# Reading a minibinder interface on a Paenibacillus alanine acetyltransferase

The surface covered by this binder comprised two helices of the target, an alanine acetyltransferase from Paenibacillus, together with neighbouring loops and strands. It presented a mixture of leucines, glutamates and basic side chains. The binder, an 88-residue miniprotein, lay across it with its first two helices.

Target sequence: MNDNNGRVYIRFLGVDDTDDMLDLMLRNRELFEGVCPKRNESFYTREVQAKSIENSIKQKEEDKRYAFGIFLRETDQLIGDISLFEVQRGPHQKCILGYSMDQTHNGKGYMTEAIQLIMKFAFEEAGLLRVEAGVMPRNLGSMRVLEKAGFKQEGLARKLLEINGVREDHVLFAMLAEDYLTGLK

Starting binder sequence: SKERRIARVLLKIFARAFFGPYSDKLDRATAEYIFDLAIKFLKEEFAEDFRKLKAEYLKLSYEELKERYKEIARRMGFSDEEIEKFLQ

Predicted starting complex, target first:
Amino acid sequence: MNDNNGRVYIRFLGVDDTDDMLDLMLRNRELFEGVCPKRNESFYTREVQAKSIENSIKQKEEDKRYAFGIFLRETDQLIGDISLFEVQRGPHQKCILGYSMDQTHNGKGYMTEAIQLIMKFAFEEAGLLRVEAGVMPRNLGSMRVLEKAGFKQEGLARKLLEINGVREDHVLFAMLAEDYLTGLK
Amino acid sequence: SKERRIARVLLKIFARAFFGPYSDKLDRATAEYIFDLAIKFLKEEFAEDFRKLKAEYLKLSYEELKERYKEIARRMGFSDEEIEKFLQ
């Protein structure tokens, strides 16, 4: 998924991306551990990263999860990841958005671009009614990114998730299919 | 085009909900919400197609509803190959 006018593109991860994903995770380990649940040491191995990608390919085929890499268009460098997960059909027709960006590429609008691309996929290709996201209140960068991408706040999920020994509140955001449709040019 | 992108979104949403996994669990409120999205955002001629279908869909079998959906999508200019992709 890409937009020829943008500075980034997204595409599904494949097993050939394993080494680049491992490097992304290793060089950002400290940053990412501050905003997500702790990963064990095996997460930082080639074997686990490759298996994770293999699982994501299967999960895509099963309509359970859609995992993308975020790439600079100029260099094809992998600079982050973005995914739709916990896809639920039937009366739900929804999923949850997750993402991360390499620390040296933060603050340049790349994540907002990537979110716009994955929202196009979510509504135009996956046919969802609702995409949810949760952000710790002190994660000001992520708060701003979701607001800029057109997500609307829906409330506070108190003590939603354990991060570094603390059950953290998360601000809940969502984008509806009708929000996306209203925003189409 | 904007209109074609809008149509793609609505046709995919409809197909996944009515004909996809767990479609047998789709409640009436969600079903009619999806009809109402199509009616709101499509060009009037196709909105009318969905308005008529909304009025009668509870009396249709799964296969009858699917065929009516395909007929509407063809009227919007989608090929059979594109329509089968929506149904996947």

All structures and effects on binding described here were computed, not measured, and may be mistaken. In each round, a script mutated the working design, meaning the best variant so far. Residues belong to the binder unless labelled as the target's.

## Helix 1 and the loop beyond it

Round 1 introduced R16Q+A17K. R16 had formed a salt bridge with target D63 while resting against target R89, and A17 had touched target Q93. The pair was predicted to impair binding severely and was dropped. Q16 only grazed the target, while K17 hydrogen-bonded to target Q93 and the backbone of target G127 but brought a positive charge near target R89. The new bonds probably could not repay the lost salt bridge.

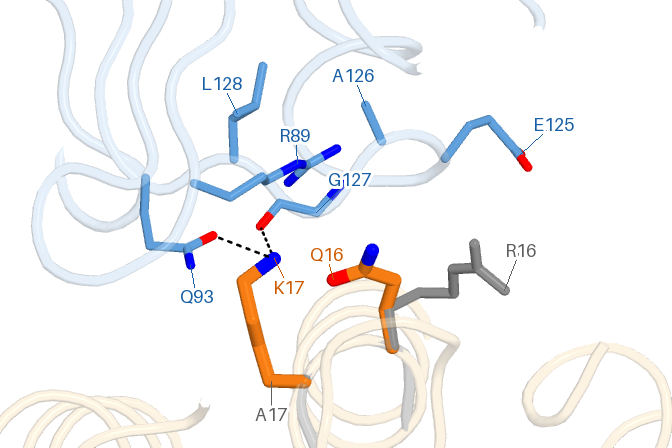
R16Q+A17K near target R89, Q93 and G127, with old side chains in gray, new ones in orange and target residues in blue. Throughout, dashed lines are the polar contacts of just the one model drawn; some don't hold up in repeat predictions, and the text doesn't count them.

Round 2 tried R5N+I34V. R5 had made a salt bridge with target E124, a hydrogen bond to target Y180 and contact with target L184; I34, on helix 2, had leaned on target L129. Binding was predicted to improve, and this became the working design. N5 merely brushed target L184, V34 kept its predecessor's contact, and K12 took up a salt bridge with target E124. That replacement, along with less repulsion from target K120, may have offset the loss of arginine.

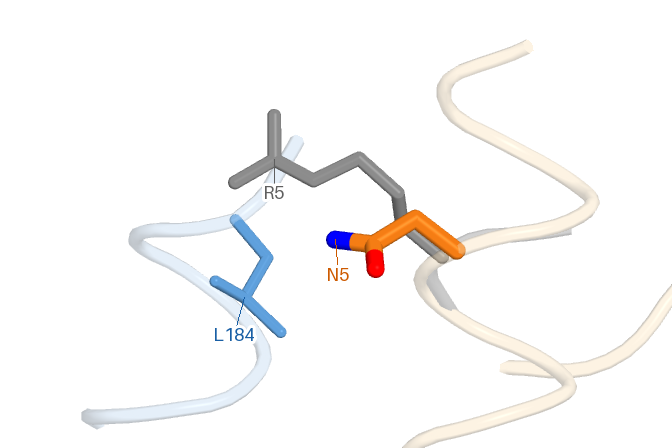
R5N beside target L184.

In round 3, N5R+Y22E replaced the loosely engaged N5 and a loop tyrosine that lay against target D63 and R89. These mutations were predicted to improve binding, and both were kept. R5 recovered its bonds to target E124 and Y180, and E22 rested on target R89. A negative charge plausibly suited that arginine, although no salt bridge appeared. Because gains accompanied both the removal and the return of R5, its own contribution remained unclear.

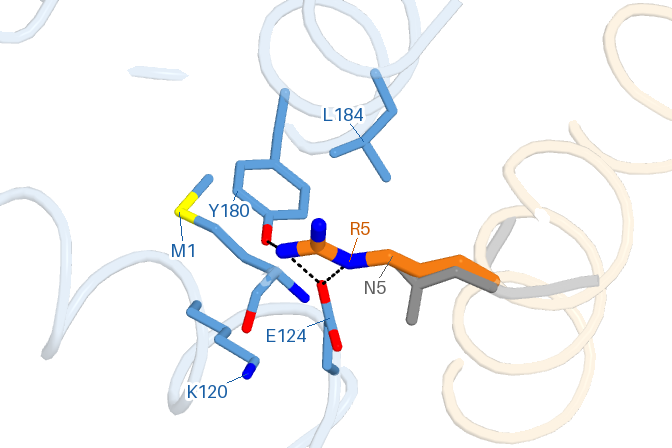
N5R among target K120, E124, Y180 and L184.

Round 4, R5F+V9N, changed that arginine along with V9, which had nestled against target F123, E124 and L181. A large impairment of binding was predicted, so the working design stood. F5 found no stable partner, while N9 kept the valine's neighbours and hydrogen-bonded to the backbone of target E124. Since R5 had been dispensable in round 2, the likelier cost was placing a polar amide in a largely nonpolar patch.

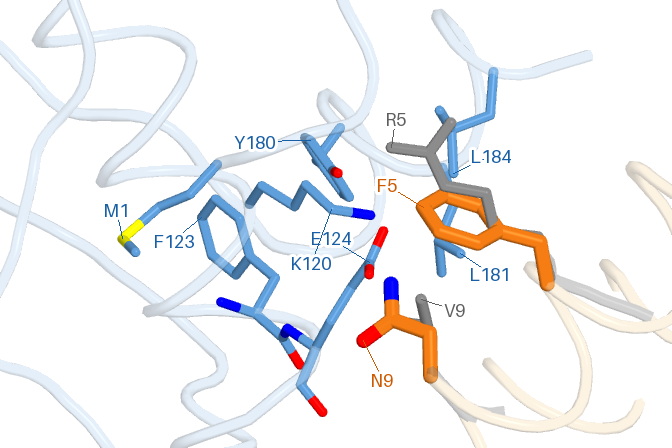
R5F+V9N near target F123, E124, Y180 and L181.

K2F+K12G followed in round 5. K2 had skimmed target L184 and K185, and K12 had lain against target E125. The variant was predicted to impair binding and was set aside. F2 settled onto target L184 and K185, but G12 lost contact. Glycine offers no side chain and tends to destabilize helices, which may have outweighed the added packing.

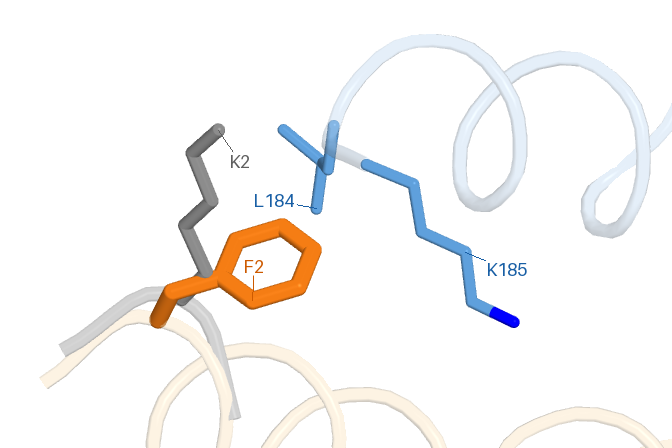
K2F beside target L184 and K185.

## Helix 2 and its neighbours around target L129

Round 6 tested I13F+Y33I. I13, on helix 1, had sat against target G127 and L129, while Y33 had touched target L129 and hydrogen-bonded to target E178. Together they were predicted to impair binding sharply, and neither was kept. F13 additionally reached target A177, but I33 disengaged and V34 lost target L129. The larger ring may have wedged helix 2 away from the surface.

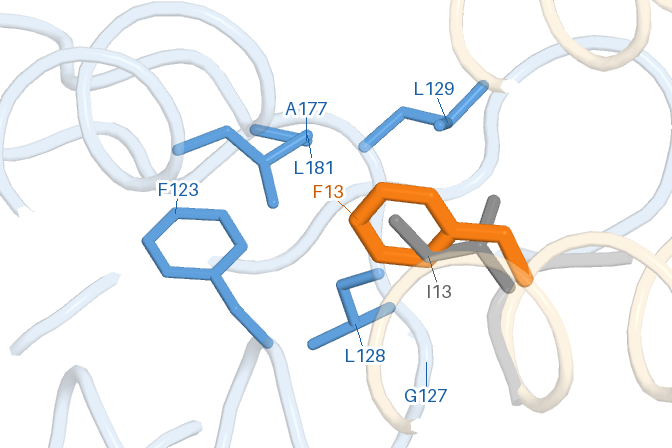
I13F near target G127, L129 and A177.

Round 7 changed the same tyrosine with Y33E+S61T; S61 lay in a loop with no lasting target contact. Predicted binding was essentially unchanged, and the working design was retained. E33 gave up the tyrosine's contacts and sat near the like charge of target E178. This tolerance suggested that Y33 contributed little, making I13F the stronger suspect in round 6.

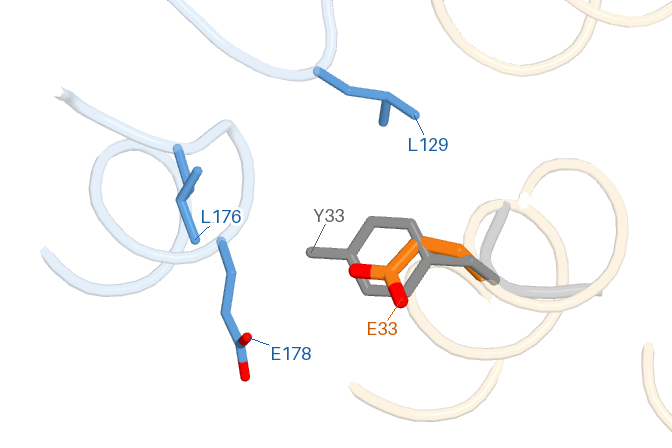
Y33E near target L129, L176 and E178.

In round 8, R28K+K43S altered a helix 2 residue and a loop residue, neither in steady contact with the target. The prediction hardly moved, and the mutations were not adopted. The replacements also stayed clear of the target, which probably explained the indifference.

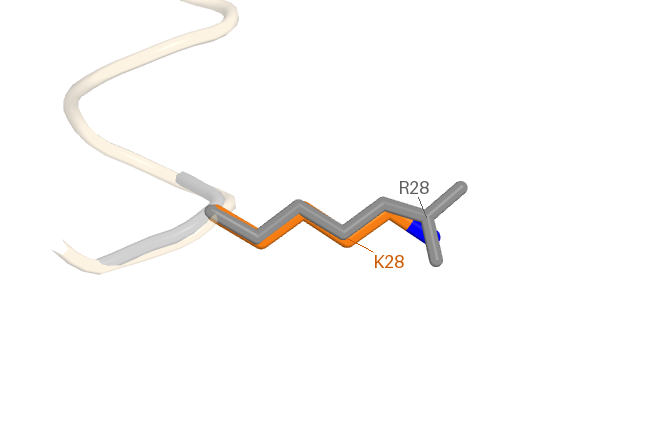
R28K, with no target residue close enough to be drawn.

Round 9 combined L26A+L37F. L26, in the loop before helix 2, had grazed target G90, and L37 had rested on target E178. This combination was predicted to impair binding greatly and was discarded. A26 lightly touched target G90 and P91, while F37 spread across target L129, A177, E178 and L181. The contacts alone did not explain the loss, though crowding by the ring or weaker support for the loop could have contributed.

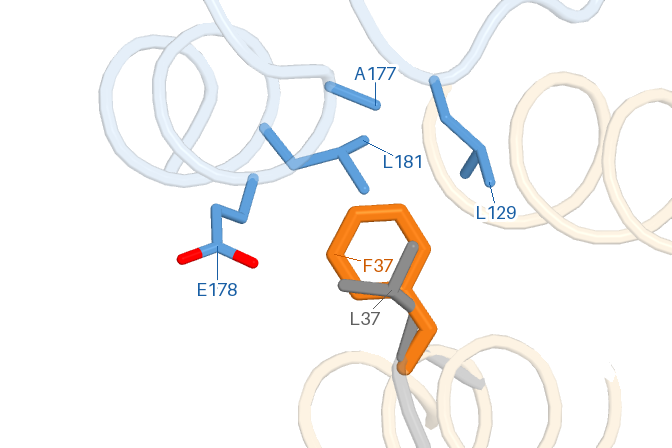
L37F among target L129, A177, E178 and L181.

## The connecting loop and the flanking helices

Round 10 made K12T+L26K, replacing the lysine on target E125 and the leucine near target G90. It was predicted to impair binding, leaving the working design in place. T12 touched target G127 instead of E125, and K26 had no persistent partner. Threonine is short and a poor helix former, so it may have shared glycine's drawbacks, although the loss of L26 could also have mattered.

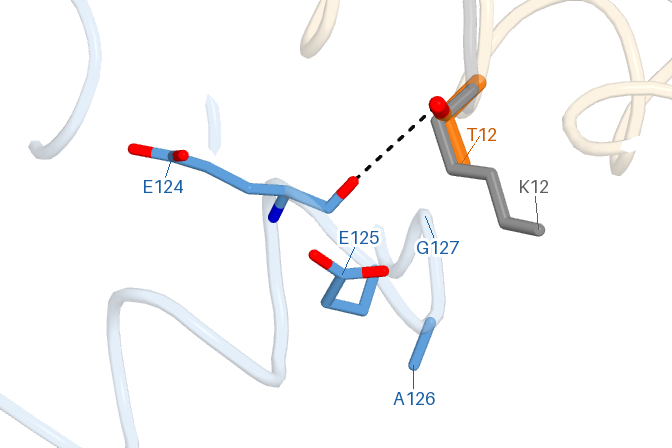
K12T beside target E124, E125, A126 and G127.

Round 11 brought L10K+D27Y. L10 had pressed against target L181, and D27, in the loop, had just reached target P91. The modelled result was a large impairment of binding, and the pair was rejected. Y27 lay on target G90 and P91, and K10 still met target L181. Holding a charged group against a leucine costs favorable interactions with water, so L10K was the more plausible cause.

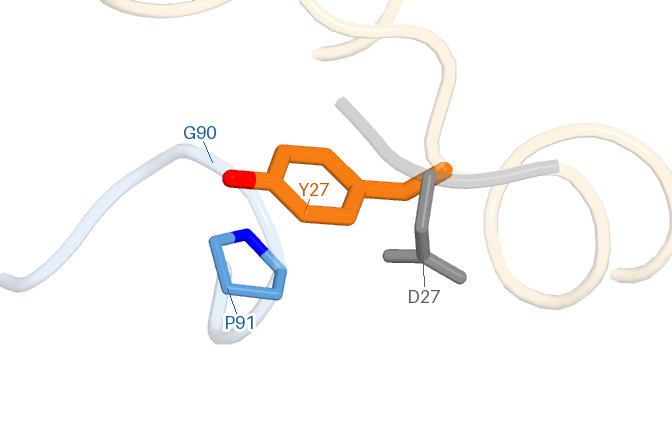
D27Y beside target G90 and P91.

With K2F+Y33K, round 12 revisited the lysine skimming target L184 and K185 and the tyrosine contacting target L129 and E178. The mutations were predicted to impair binding and were not carried forward. F2 only brushed target L184, and K33 made no stable contact. Losing Y33 had been tolerated before, whereas K2F had now appeared in both this setback and round 5, hinting at a cost that the contacts did not explain.

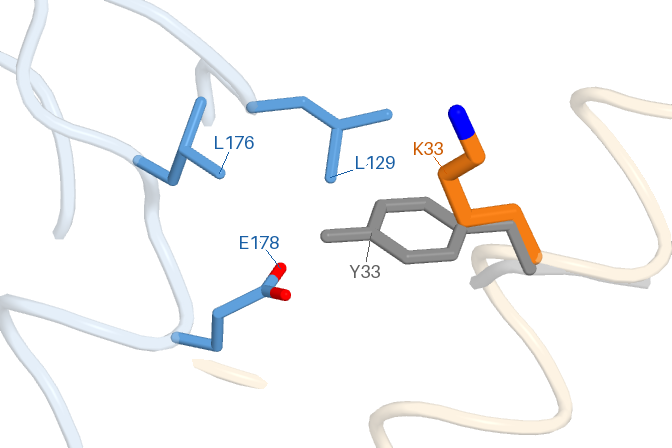
Y33K near target L129, L176 and E178.

Round 13 applied K12R+V34I to residues resting on target E125 and L129, respectively. Binding was predicted to improve, and the variant became the working design. R12 kept the packing and added a hydrogen bond to the backbone of target E125, I34 stayed on target L129, and A17 gained contact with target Q93. Arginine's reach and isoleucine's extra bulk could each have helped.

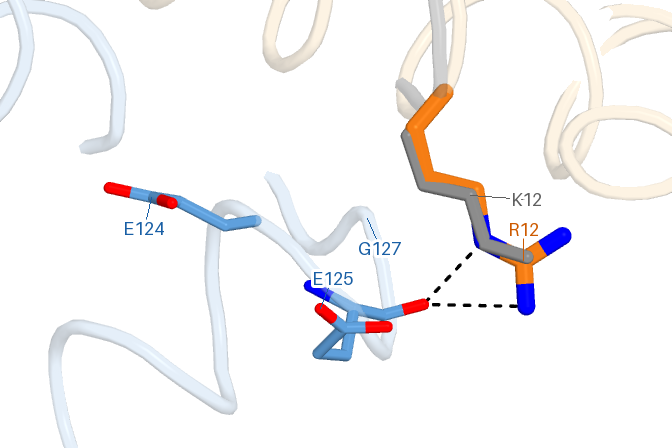
K12R near target E124, E125 and G127.

## The two ends of helix 1

In round 14, I6R+R16F replaced an isoleucine lying against target L181, L184 and K185 and the arginine paired with target D63. The change was predicted to impair binding and was dropped. R6 retained only target L181, adding a hydrogen bond to its backbone, while F16 lay on target R89 and A126. The salt bridge to target D63 vanished, as did one between K40 and target E178. Lost charge pairing and reduced packing were both plausible causes.

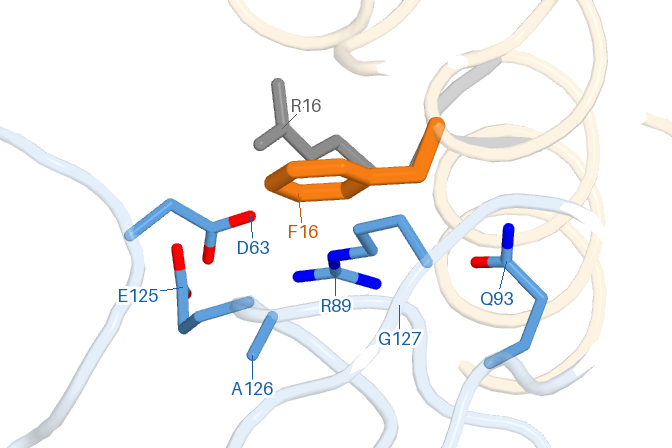
R16F near target D63, R89 and A126.

Round 15 examined R5W+I6D, changing the arginine bonded to target E124 and Y180 and the same isoleucine. This too was predicted to impair binding and was not kept. W5 lay against target K120 and E124, hydrogen-bonding to the latter, while D6 touched only target L181. A short, charged aspartate was probably a poor match for the leucines that I6 had covered.

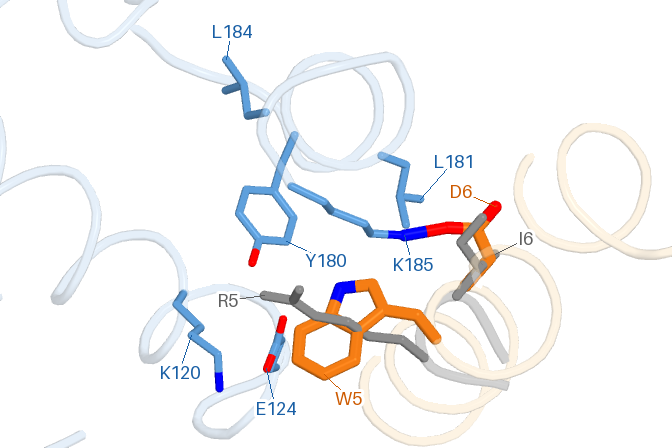
R5W+I6D near target K120, E124, L181 and L184.

## What this target wants from a binder

The best design overall came from round 13 and was predicted to bind far better than the start. Because positions 5 and 34 had reverted, it differed only by K12R+Y22E.

Final binder sequence: SKERRIARVLLRIFARAFFGPESDKLDRATAEYIFDLAIKFLKEEFAEDFRKLKAEYLKLSYEELKERYKEIARRMGFSDEEIEKFLQ

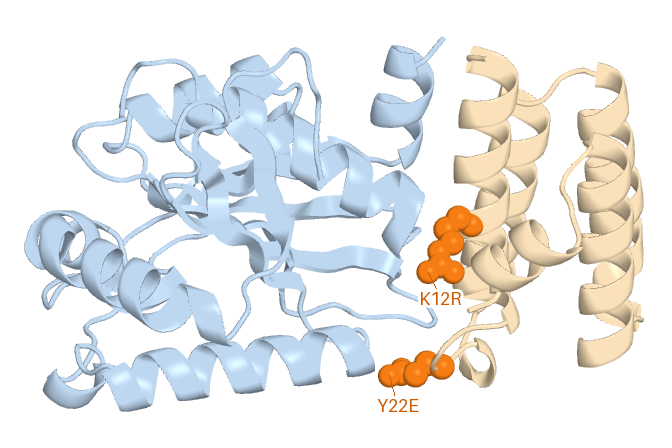
The whole final complex, with the target in pale blue, the binder in pale orange and side chains that differ from the start as orange spheres.

The predictions favored an aliphatic core: I6, V9 and L10 around target L181, I13 and isoleucine or valine at 34 on target L129, and L37 beside target E178. Around it, they favored R12 reaching the backbone of target E125, R16 pairing with target D63, and E22 near target R89. R5 bonded to target E124 and Y180 but appeared replaceable in some settings, while positions 28, 33, 43 and 61 tolerated at least one substitution.

The predictions disfavored polar or charged residues at 6, 9 and 10, phenylalanine at 2, 13 or 37, short side chains at 12, and the loss of R16 or L26. Mutations always came in pairs, so these individual assignments remained inferences. On this surface, matching side-chain size and polarity appeared to matter more than simply adding contacts.